# Fitting a nanobody to a patch of tryptophans and charges

A binding site with a greasy middle and a charged rim asks for two kinds of chemistry at once. A binder has to cover the hydrophobic surface without stranding nearby charges away from water or a partner. The site here, on a VRR-NUC domain-containing protein from Enterococcus, posed that problem with tryptophans bordered by arginines and glutamates. All structures and effects on binding below were computed, not measured.

Target sequence: MILEKDVESYFKKQIEKKGAWCPKWESPGTRGVPDRLVFLPEGRITVVEMKRPKGGVVSKSQKKIAEKLRDLGHSVWHCYSKEEADWLINTFEEMGWLQ

Starting nanobody: DVQLQESGGGSVQAGGSLTLSCTASGLVFDIYLAGWYRQAPGKERELIATISDLGDTIYKDSVQGRFIITRDNTGDNTKSTVTLQMNRLKPEDTAVYYCNTLLRRTGRETWGQGTRVTVSS

This is the structural model for those sequences.
């Protein structure tokens, strides 16, 4: 069984090898923020929510925060596996967002 | 498994618009990412637009603001459509366009056979 923390650690390690900085997002007083901020070259920022591969659930507060971010024009990515992490990172690479 | 069928390609003058469709059938509820790639003559295939199962999108800079990817999330478990609305087309957009999906459960990638777009001056 692969845990959420295993997917999160993998994503952080892989994307930071390619020139990103992927700190954990902590927001006291605001429930449901995504797990990770992703700072990309040339001033780009996105956010990623990690979910365990089996049984991962998006809470009401997470949905509210994601909606707010999307209304402001930001994407909120969900990532359920190492395979999804690889695809998301490859997508950023193909778009020219990573080194 | 999922089967993909592209349609909507054709010829158009520069400045015009086309809408490409990618109809997926089979286990469509399992699609995590869907995207459009294109391959111009003599060039490598390039990813130009991606949409997630939650509707989040990424665009290549060369198409940002001109192309719009959308995905039908109406709850029909047997078919799904991914659409690429292409506006203000340029001759540089001439290519064969392919849709592509990644299934969540298996990690399996599926490709369509492609649809040709020609943009004339």
């Amino acid at each position: 069984m692969i845990l959420e923390k295993d997917v999160e650690s993998y994503f952080k390690k892989q994307i930071e090898k390619k020139g990103a900085w992927c700190p954990k997002w902590e927001s006291p007083g605001t429930r449901g923020v995504p797990d990770r901020l992703v700072f990309l070259p040339e001033g780009r920022i996105t956010v990623v929510e990690m979910k365990r591969p089996k049984g991962g659930v998006v809470s009401k507060s997470q949905k509210k925060i994601a909606e707010k971010l999307r209304d402001l024009g930001h994407s909120v990515w969900h990532c359920y596996s190492k395979e999804e992490a690889d695809w998301l990172i490859n997508t950023f690479e193909e778009m020219g967002w990573l080194q | 498994d999922v089967q993909l069928q592209e349609s909507g390609g054709g010829s158009v003058q520069a400045g015009g618009s086309l809408t490409l469709s990618c109809t997926a059938s089979g286990l469509v509820f399992d699609i995590y990412l869907a995207g459009w790639y294109r391959q111009a003559p003599g060039k490598e295939r390039e990813l130009i637009a991606t949409i997630s199962d939650l509707g989040d999108t990424i665009y290549k800079d060369s198409v940002q603001g001109r192309f719009i990817i959308t995905r039908d999330n109406t709850g029909d478990n047997t078919k799904s459509t991914v659409t690429l609305q292409m506006n203000r087309l340029k001759p540089e957009d001439t290519a064969v366009y392919y849709c592509n999906t990644l299934l969540r459960r298996t990690g399996r990638e599926t490709w369509g056979q492609g649809t040709r777009v020609t943009v004339s001056s």

Residues are numbered sequentially along each chain, not by an antibody scheme. At the start, the nanobody's CDR2 loop lay along the target strand carrying Trp77, while CDR1 and CDR3 met the target helix carrying Glu84 and Trp87. Each mutant was built on the best design so far.

## The loops across the strand and helix

The first mutant combined Ser52 to Thr and Arg104 to Leu. Ser52, in CDR2, had rested on target Trp77, while Arg104, in CDR3, had touched target Tyr80 and formed a salt bridge with Glu84. In predicted binding, the pair was a large step backward from the starting design. No reliable pose emerged, so the lost charge pair was only a suspect.

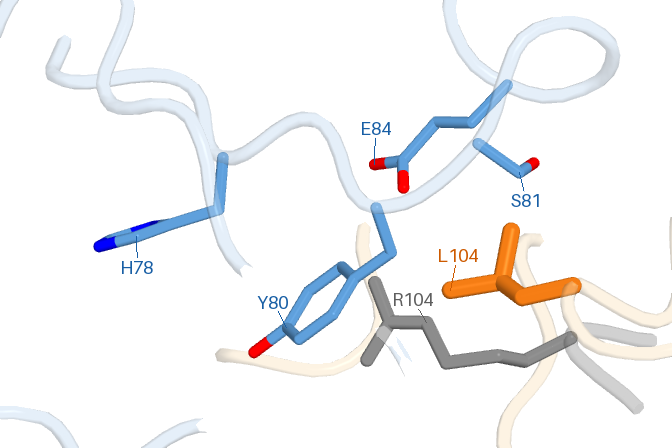
Arg104 to Leu near target Tyr80 and Glu84, with the old side chain gray, the new one orange and target residues blue. These views use one predicted model apiece and draw its polar contacts as dashes; a bond that most other predictions lack is treated as absent in the text.

Next came Tyr32 to Leu in CDR1, Asp56 to Gln in CDR2 and Leu102 to Pro in CDR3. Tyr32 had hydrogen-bonded to the backbone of target His78, Asp56 had paired with target Arg70, and Leu102 had leaned on target Trp87. This mutant was predicted to fall far short of the starting design. It could not be placed with confidence, though proline may have distorted CDR3.

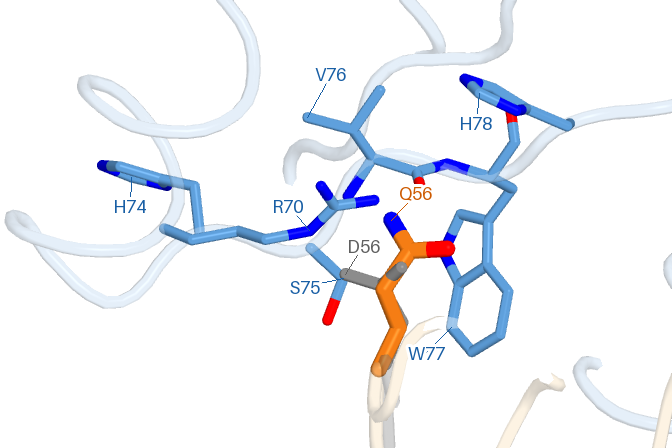
Asp56 to Gln, overlaid on the earlier design's pose, near target Arg70, Val76 and Trp77.

Leu54 to Ser shrank a CDR2 side chain that had lain against target His78. Predicted affinity stayed where it was. Serine hydrogen-bonded to the same histidine, apparently an even trade for the packing.

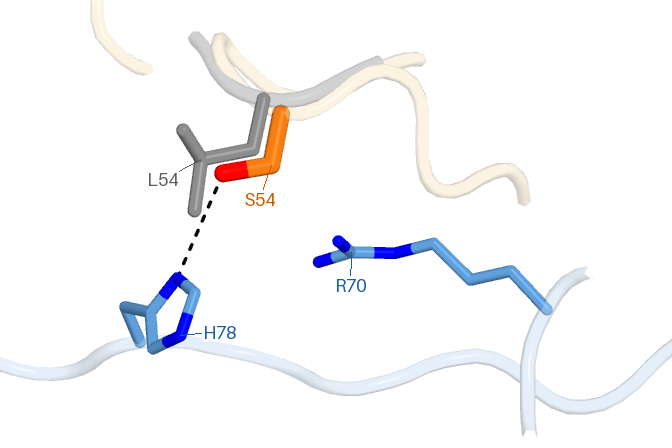
Leu54 to Ser beside target Arg70 and His78.

Tyr32 to Ile, Asp56 to Gln and Leu102 to Arg revisited the contacts with target His78, Arg70 and Trp87. Following these mutations, the nanobody was predicted to bind more weakly. Ile32 and Arg102 found no lasting partners, and Gln56 only grazed target Val76 and Trp77. With contacts lost in every loop, no single mutation could be blamed.

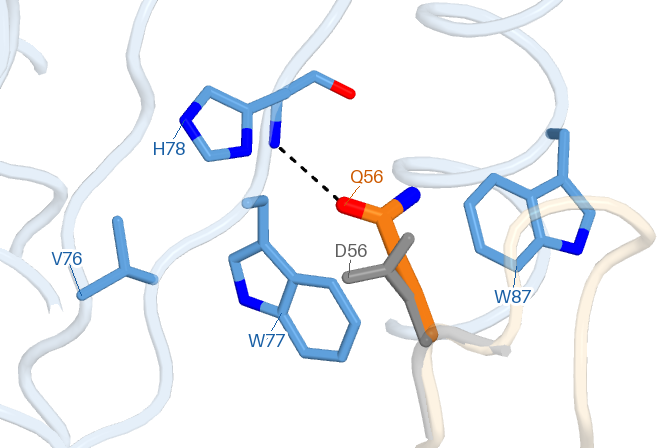
Asp56 to Gln near target Val76 and Trp77, with the old binder overlaid on the new pose.

## CDR2 and the rim at target Arg70

Asp56 to Thr came with Thr57 to Met. Besides its salt bridge, Asp56 had hydrogen-bonded to the backbone of target Val76, while Thr57 had brushed target Ser75 and Trp77. The computed result was neither a gain nor a loss. Thr56 kept the backbone bond without the salt bridge, Met57 made no stable contact, and framework Tyr37 gained a hydrogen bond to target Glu94. The charge at 56 seemed dispensable in this setting.

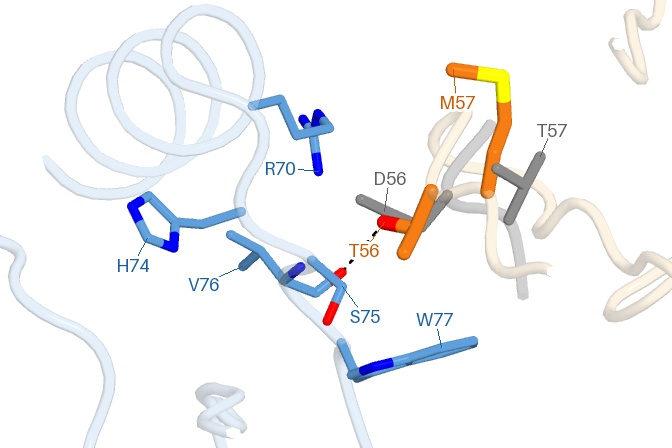
Asp56 to Thr and Thr57 to Met near target Arg70, Ser75, Val76 and Trp77.

Leu54 to Glu, again on the starting design, put an acid where leucine had touched target His78. Predicted affinity rose, and the mutation was carried forward. Glu54 still lay against the histidine, hydrogen-bonded to it and formed a salt bridge with target Arg70. Since neutral serine had not helped, a negative charge probably suited this positive corner.

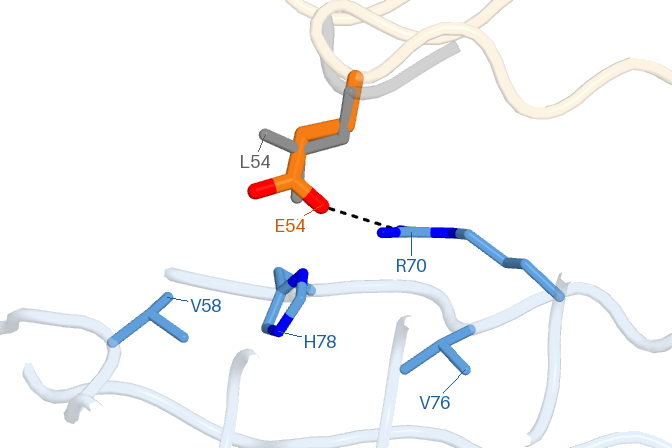
Leu54 to Glu with target Arg70 and His78.

## Around target Glu84 and Trp87

Tyr32 to Lys and Leu33 to Phe altered CDR1, where Tyr32 had touched target His78 and Glu84, and Leu33 target Trp87. The mutant was predicted to bind more strongly, and both mutations were kept. Lys32 preserved the backbone bond to target His78 and formed a salt bridge with Glu84, which the binder's Arg104 released. Phe33 spanned target Trp77 and Trp87. Either change could have supplied the gain.

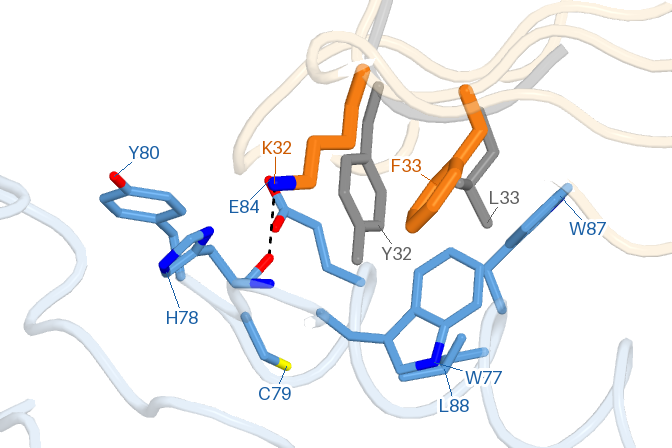
Tyr32 to Lys and Leu33 to Phe among target Trp77, His78, Glu84 and Trp87.

Leu102 to Tyr placed a ring where leucine had met target Trp87. Modelled binding was level with the best design so far, so leucine stayed. Tyrosine kept that contact and hydrogen-bonded to the backbone of target Glu84, perhaps only repaying the cost of taking its hydroxyl out of water.

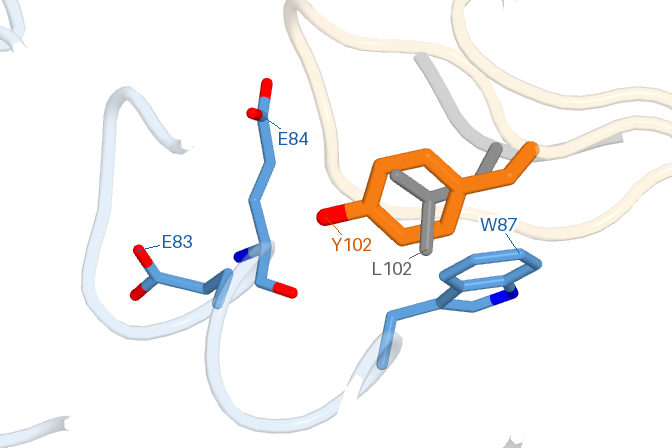
Leu102 to Tyr beside target Glu83, Glu84 and Trp87.

Leu102 to Val shortened the same side chain over target Trp87. This nanobody was predicted to underperform the best design so far. Valine still touched the tryptophan but probably covered less of it.

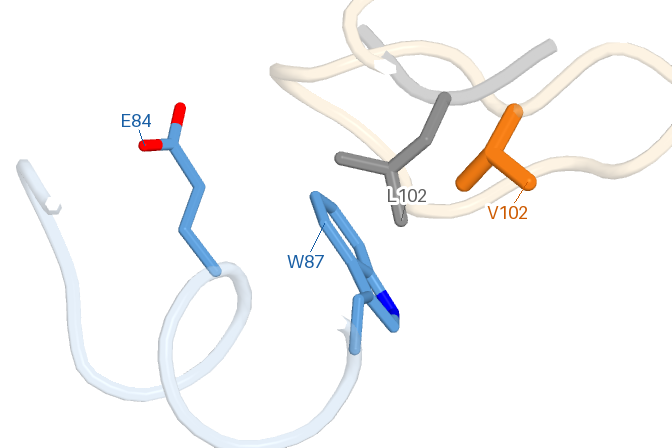
Leu102 to Val beside target Glu84 and Trp87.

Another mutant joined Lys32 to Asp, Thr50 to Tyr in CDR2 and Leu102 to Tyr. Lys32 had paired with target Glu84, and the other two had touched target Trp87. Computed affinity fell. Both tyrosines met the tryptophan, but Asp32 lost its hold, and the binder's Glu54 lost its salt bridge. Repulsion between Asp32 and target Glu84 was a plausible contributor.

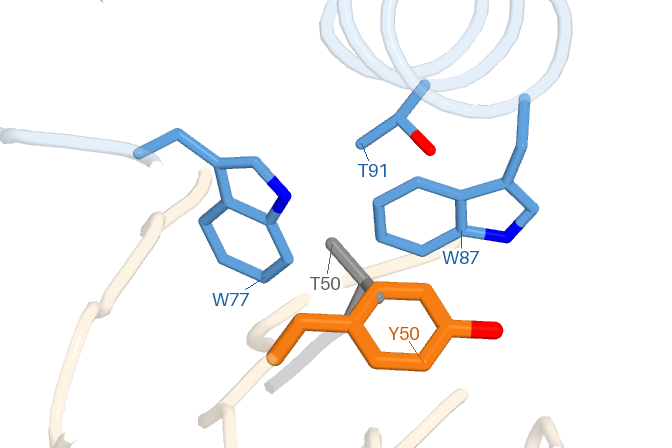
Thr50 to Tyr near target Trp77, Trp87 and Thr91.

Leu102 to Trp offered target Trp87 a double ring in place of leucine. Binding was predicted to strengthen, and tryptophan was retained. It lay across target Glu83, Glu84 and Trp87, while the binder's Tyr37 and Thr57 gained hydrogen bonds to target Glu94 and Ser75. Its broad face probably covered the helix more fully than valine, leucine or tyrosine could.

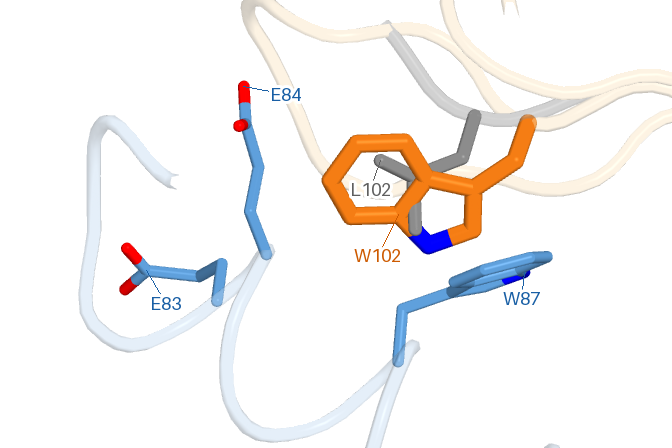
Leu102 to Trp with target Glu83, Glu84 and Trp87.

## Target Trp77 and its surroundings

Asp56 to His was paired with Trp102 to Phe, changing the residues that held target Arg70 and the helix around Trp87. In predicted binding, this was a major setback. His56 kept the bond to the target's Val76 backbone but lost the salt bridge, and the binder's Asp61 parted from target Arg44. Phe102 touched the same residues as tryptophan. Lost charge pairs and a smaller ring may both have mattered.

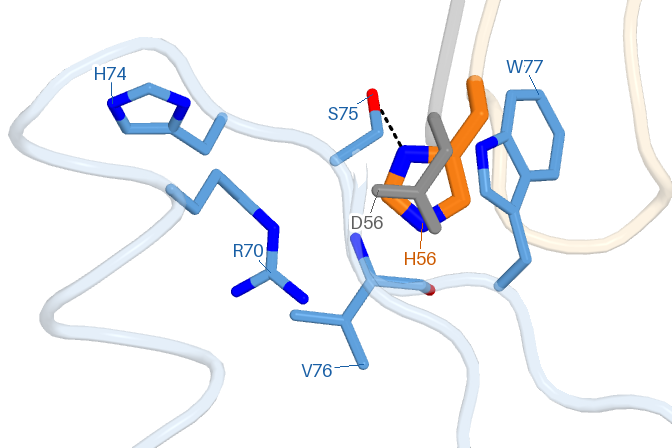
Asp56 to His near target Arg70, Ser75, Val76 and Trp77.

Ile58 to Met in CDR2 came with Gly107 to Ser and Glu109 to Asn in CDR3. Ile58 had nestled among target Trp77, Phe92, Met95 and Trp97, while the other two had no persistent contacts. This mutant was predicted to outperform the best design so far, and all three mutations were kept. Met58 additionally reached target Trp87 and Thr91, Ser107 met target Glu83, and Asn109 remained free. Flexible methionine may have fitted the hydrophobic patch better, though it was never tested alone.

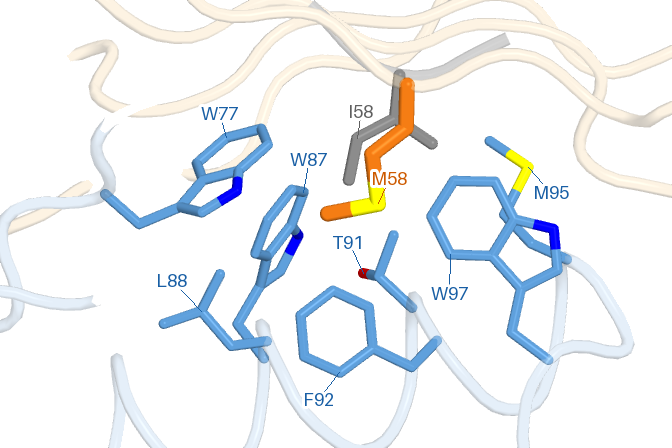
Ile58 to Met among target Trp77, Trp87, Thr91, Phe92, Met95 and Trp97.

Glu54 to Asp and Tyr59 to His both lay in CDR2. Glu54 had engaged target Arg70 and His78, and Tyr59 had skimmed target Met95 and Trp97. Predicted affinity held steady, and neither mutation was adopted. Asp54 kept only the hydrogen bond to the histidine, and His59 remained peripheral. A nearby negative charge may have been enough without a direct salt bridge.

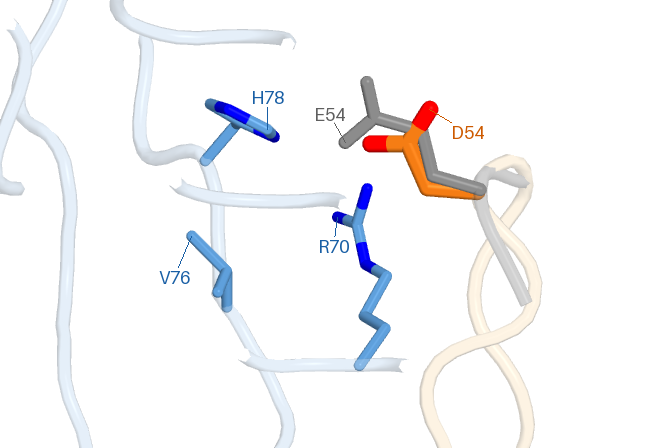
Glu54 to Asp beside target Arg70 and His78.

Phe33 to Leu and Tyr59 to Arg replaced the ring spanning target Trp77 and Trp87 and the light contact with target Met95 and Trp97. The nanobody was predicted to bind far more weakly. Leu33 reached only Trp87, from which the binder's Thr50 and Met58 withdrew, and Arg59 hardly engaged the target. Central packing may have loosened, but the contacts did not clearly explain so large a drop.

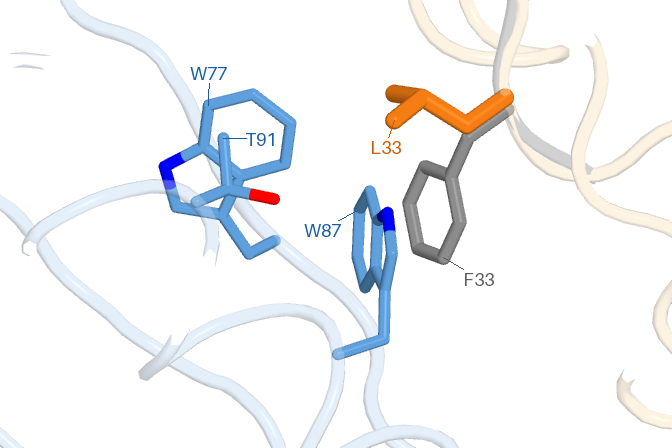
Phe33 to Leu near target Trp77, Trp87 and Thr91.

Phe33 to Gly and Ser52 to Gly removed that same ring and a serine resting on target Trp77. Predicted binding neither improved nor worsened, and the mutations were left behind. The glycines made only glancing contact, while the binder's Lys32 reached target Trp87 and its Thr50 reached target Thr91. These neighbours may have compensated, which cautions against blaming the previous loss on the missing ring alone.

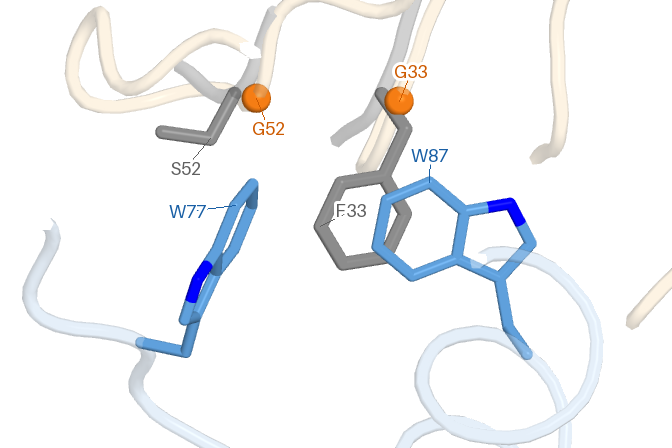
Phe33 to Gly and Ser52 to Gly beside target Trp77 and Trp87.

## The whole interface

The best design overall carried Tyr32 to Lys, Leu33 to Phe, Leu54 to Glu, Ile58 to Met, Leu102 to Trp, Gly107 to Ser and Glu109 to Asn. Its interface was modelled with confidence, and it was predicted to bind far better than the start.

Final sequence: DVQLQESGGGSVQAGGSLTLSCTASGLVFDIKFAGWYRQAPGKERELIATISDEGDTMYKDSVQGRFIITRDNTGDNTKSTVTLQMNRLKPEDTAVYYCNTWLRRTSRNTWGQGTRVTVSS

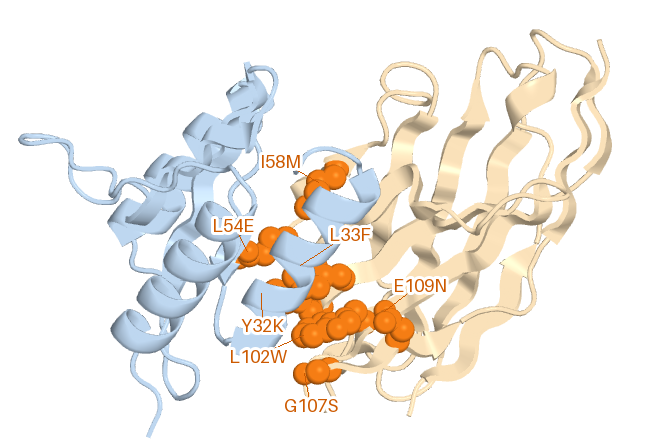
The final complex, with the target pale blue, the binder pale orange and side chains that differ from the start as orange spheres.

The predictions favored broad hydrophobic cover with complementary charges at the edges. The clearest evidence, from single mutations, supported tryptophan at binder position 102 over the target's Trp87 helix and an acid at 54 near target Arg70 and His78. Combined mutations supported lysine at 32 facing target Glu84 and methionine at 58 in the patch around target Trp77. Phenylalanine at 33 fitted against the tryptophans without proving essential, and position 56 accepted a compact polar residue, aspartate or threonine, bonded to the target backbone.

The predictions argued against shrinking 102 to valine. Less certainly, because each came with other mutations, they disfavored proline, arginine or phenylalanine at 102, an acid or branched hydrocarbon at 32, and glutamine or histidine at 56. They also disfavored leucine at 33 with arginine at 59, and threonine at 52 with leucine at 104.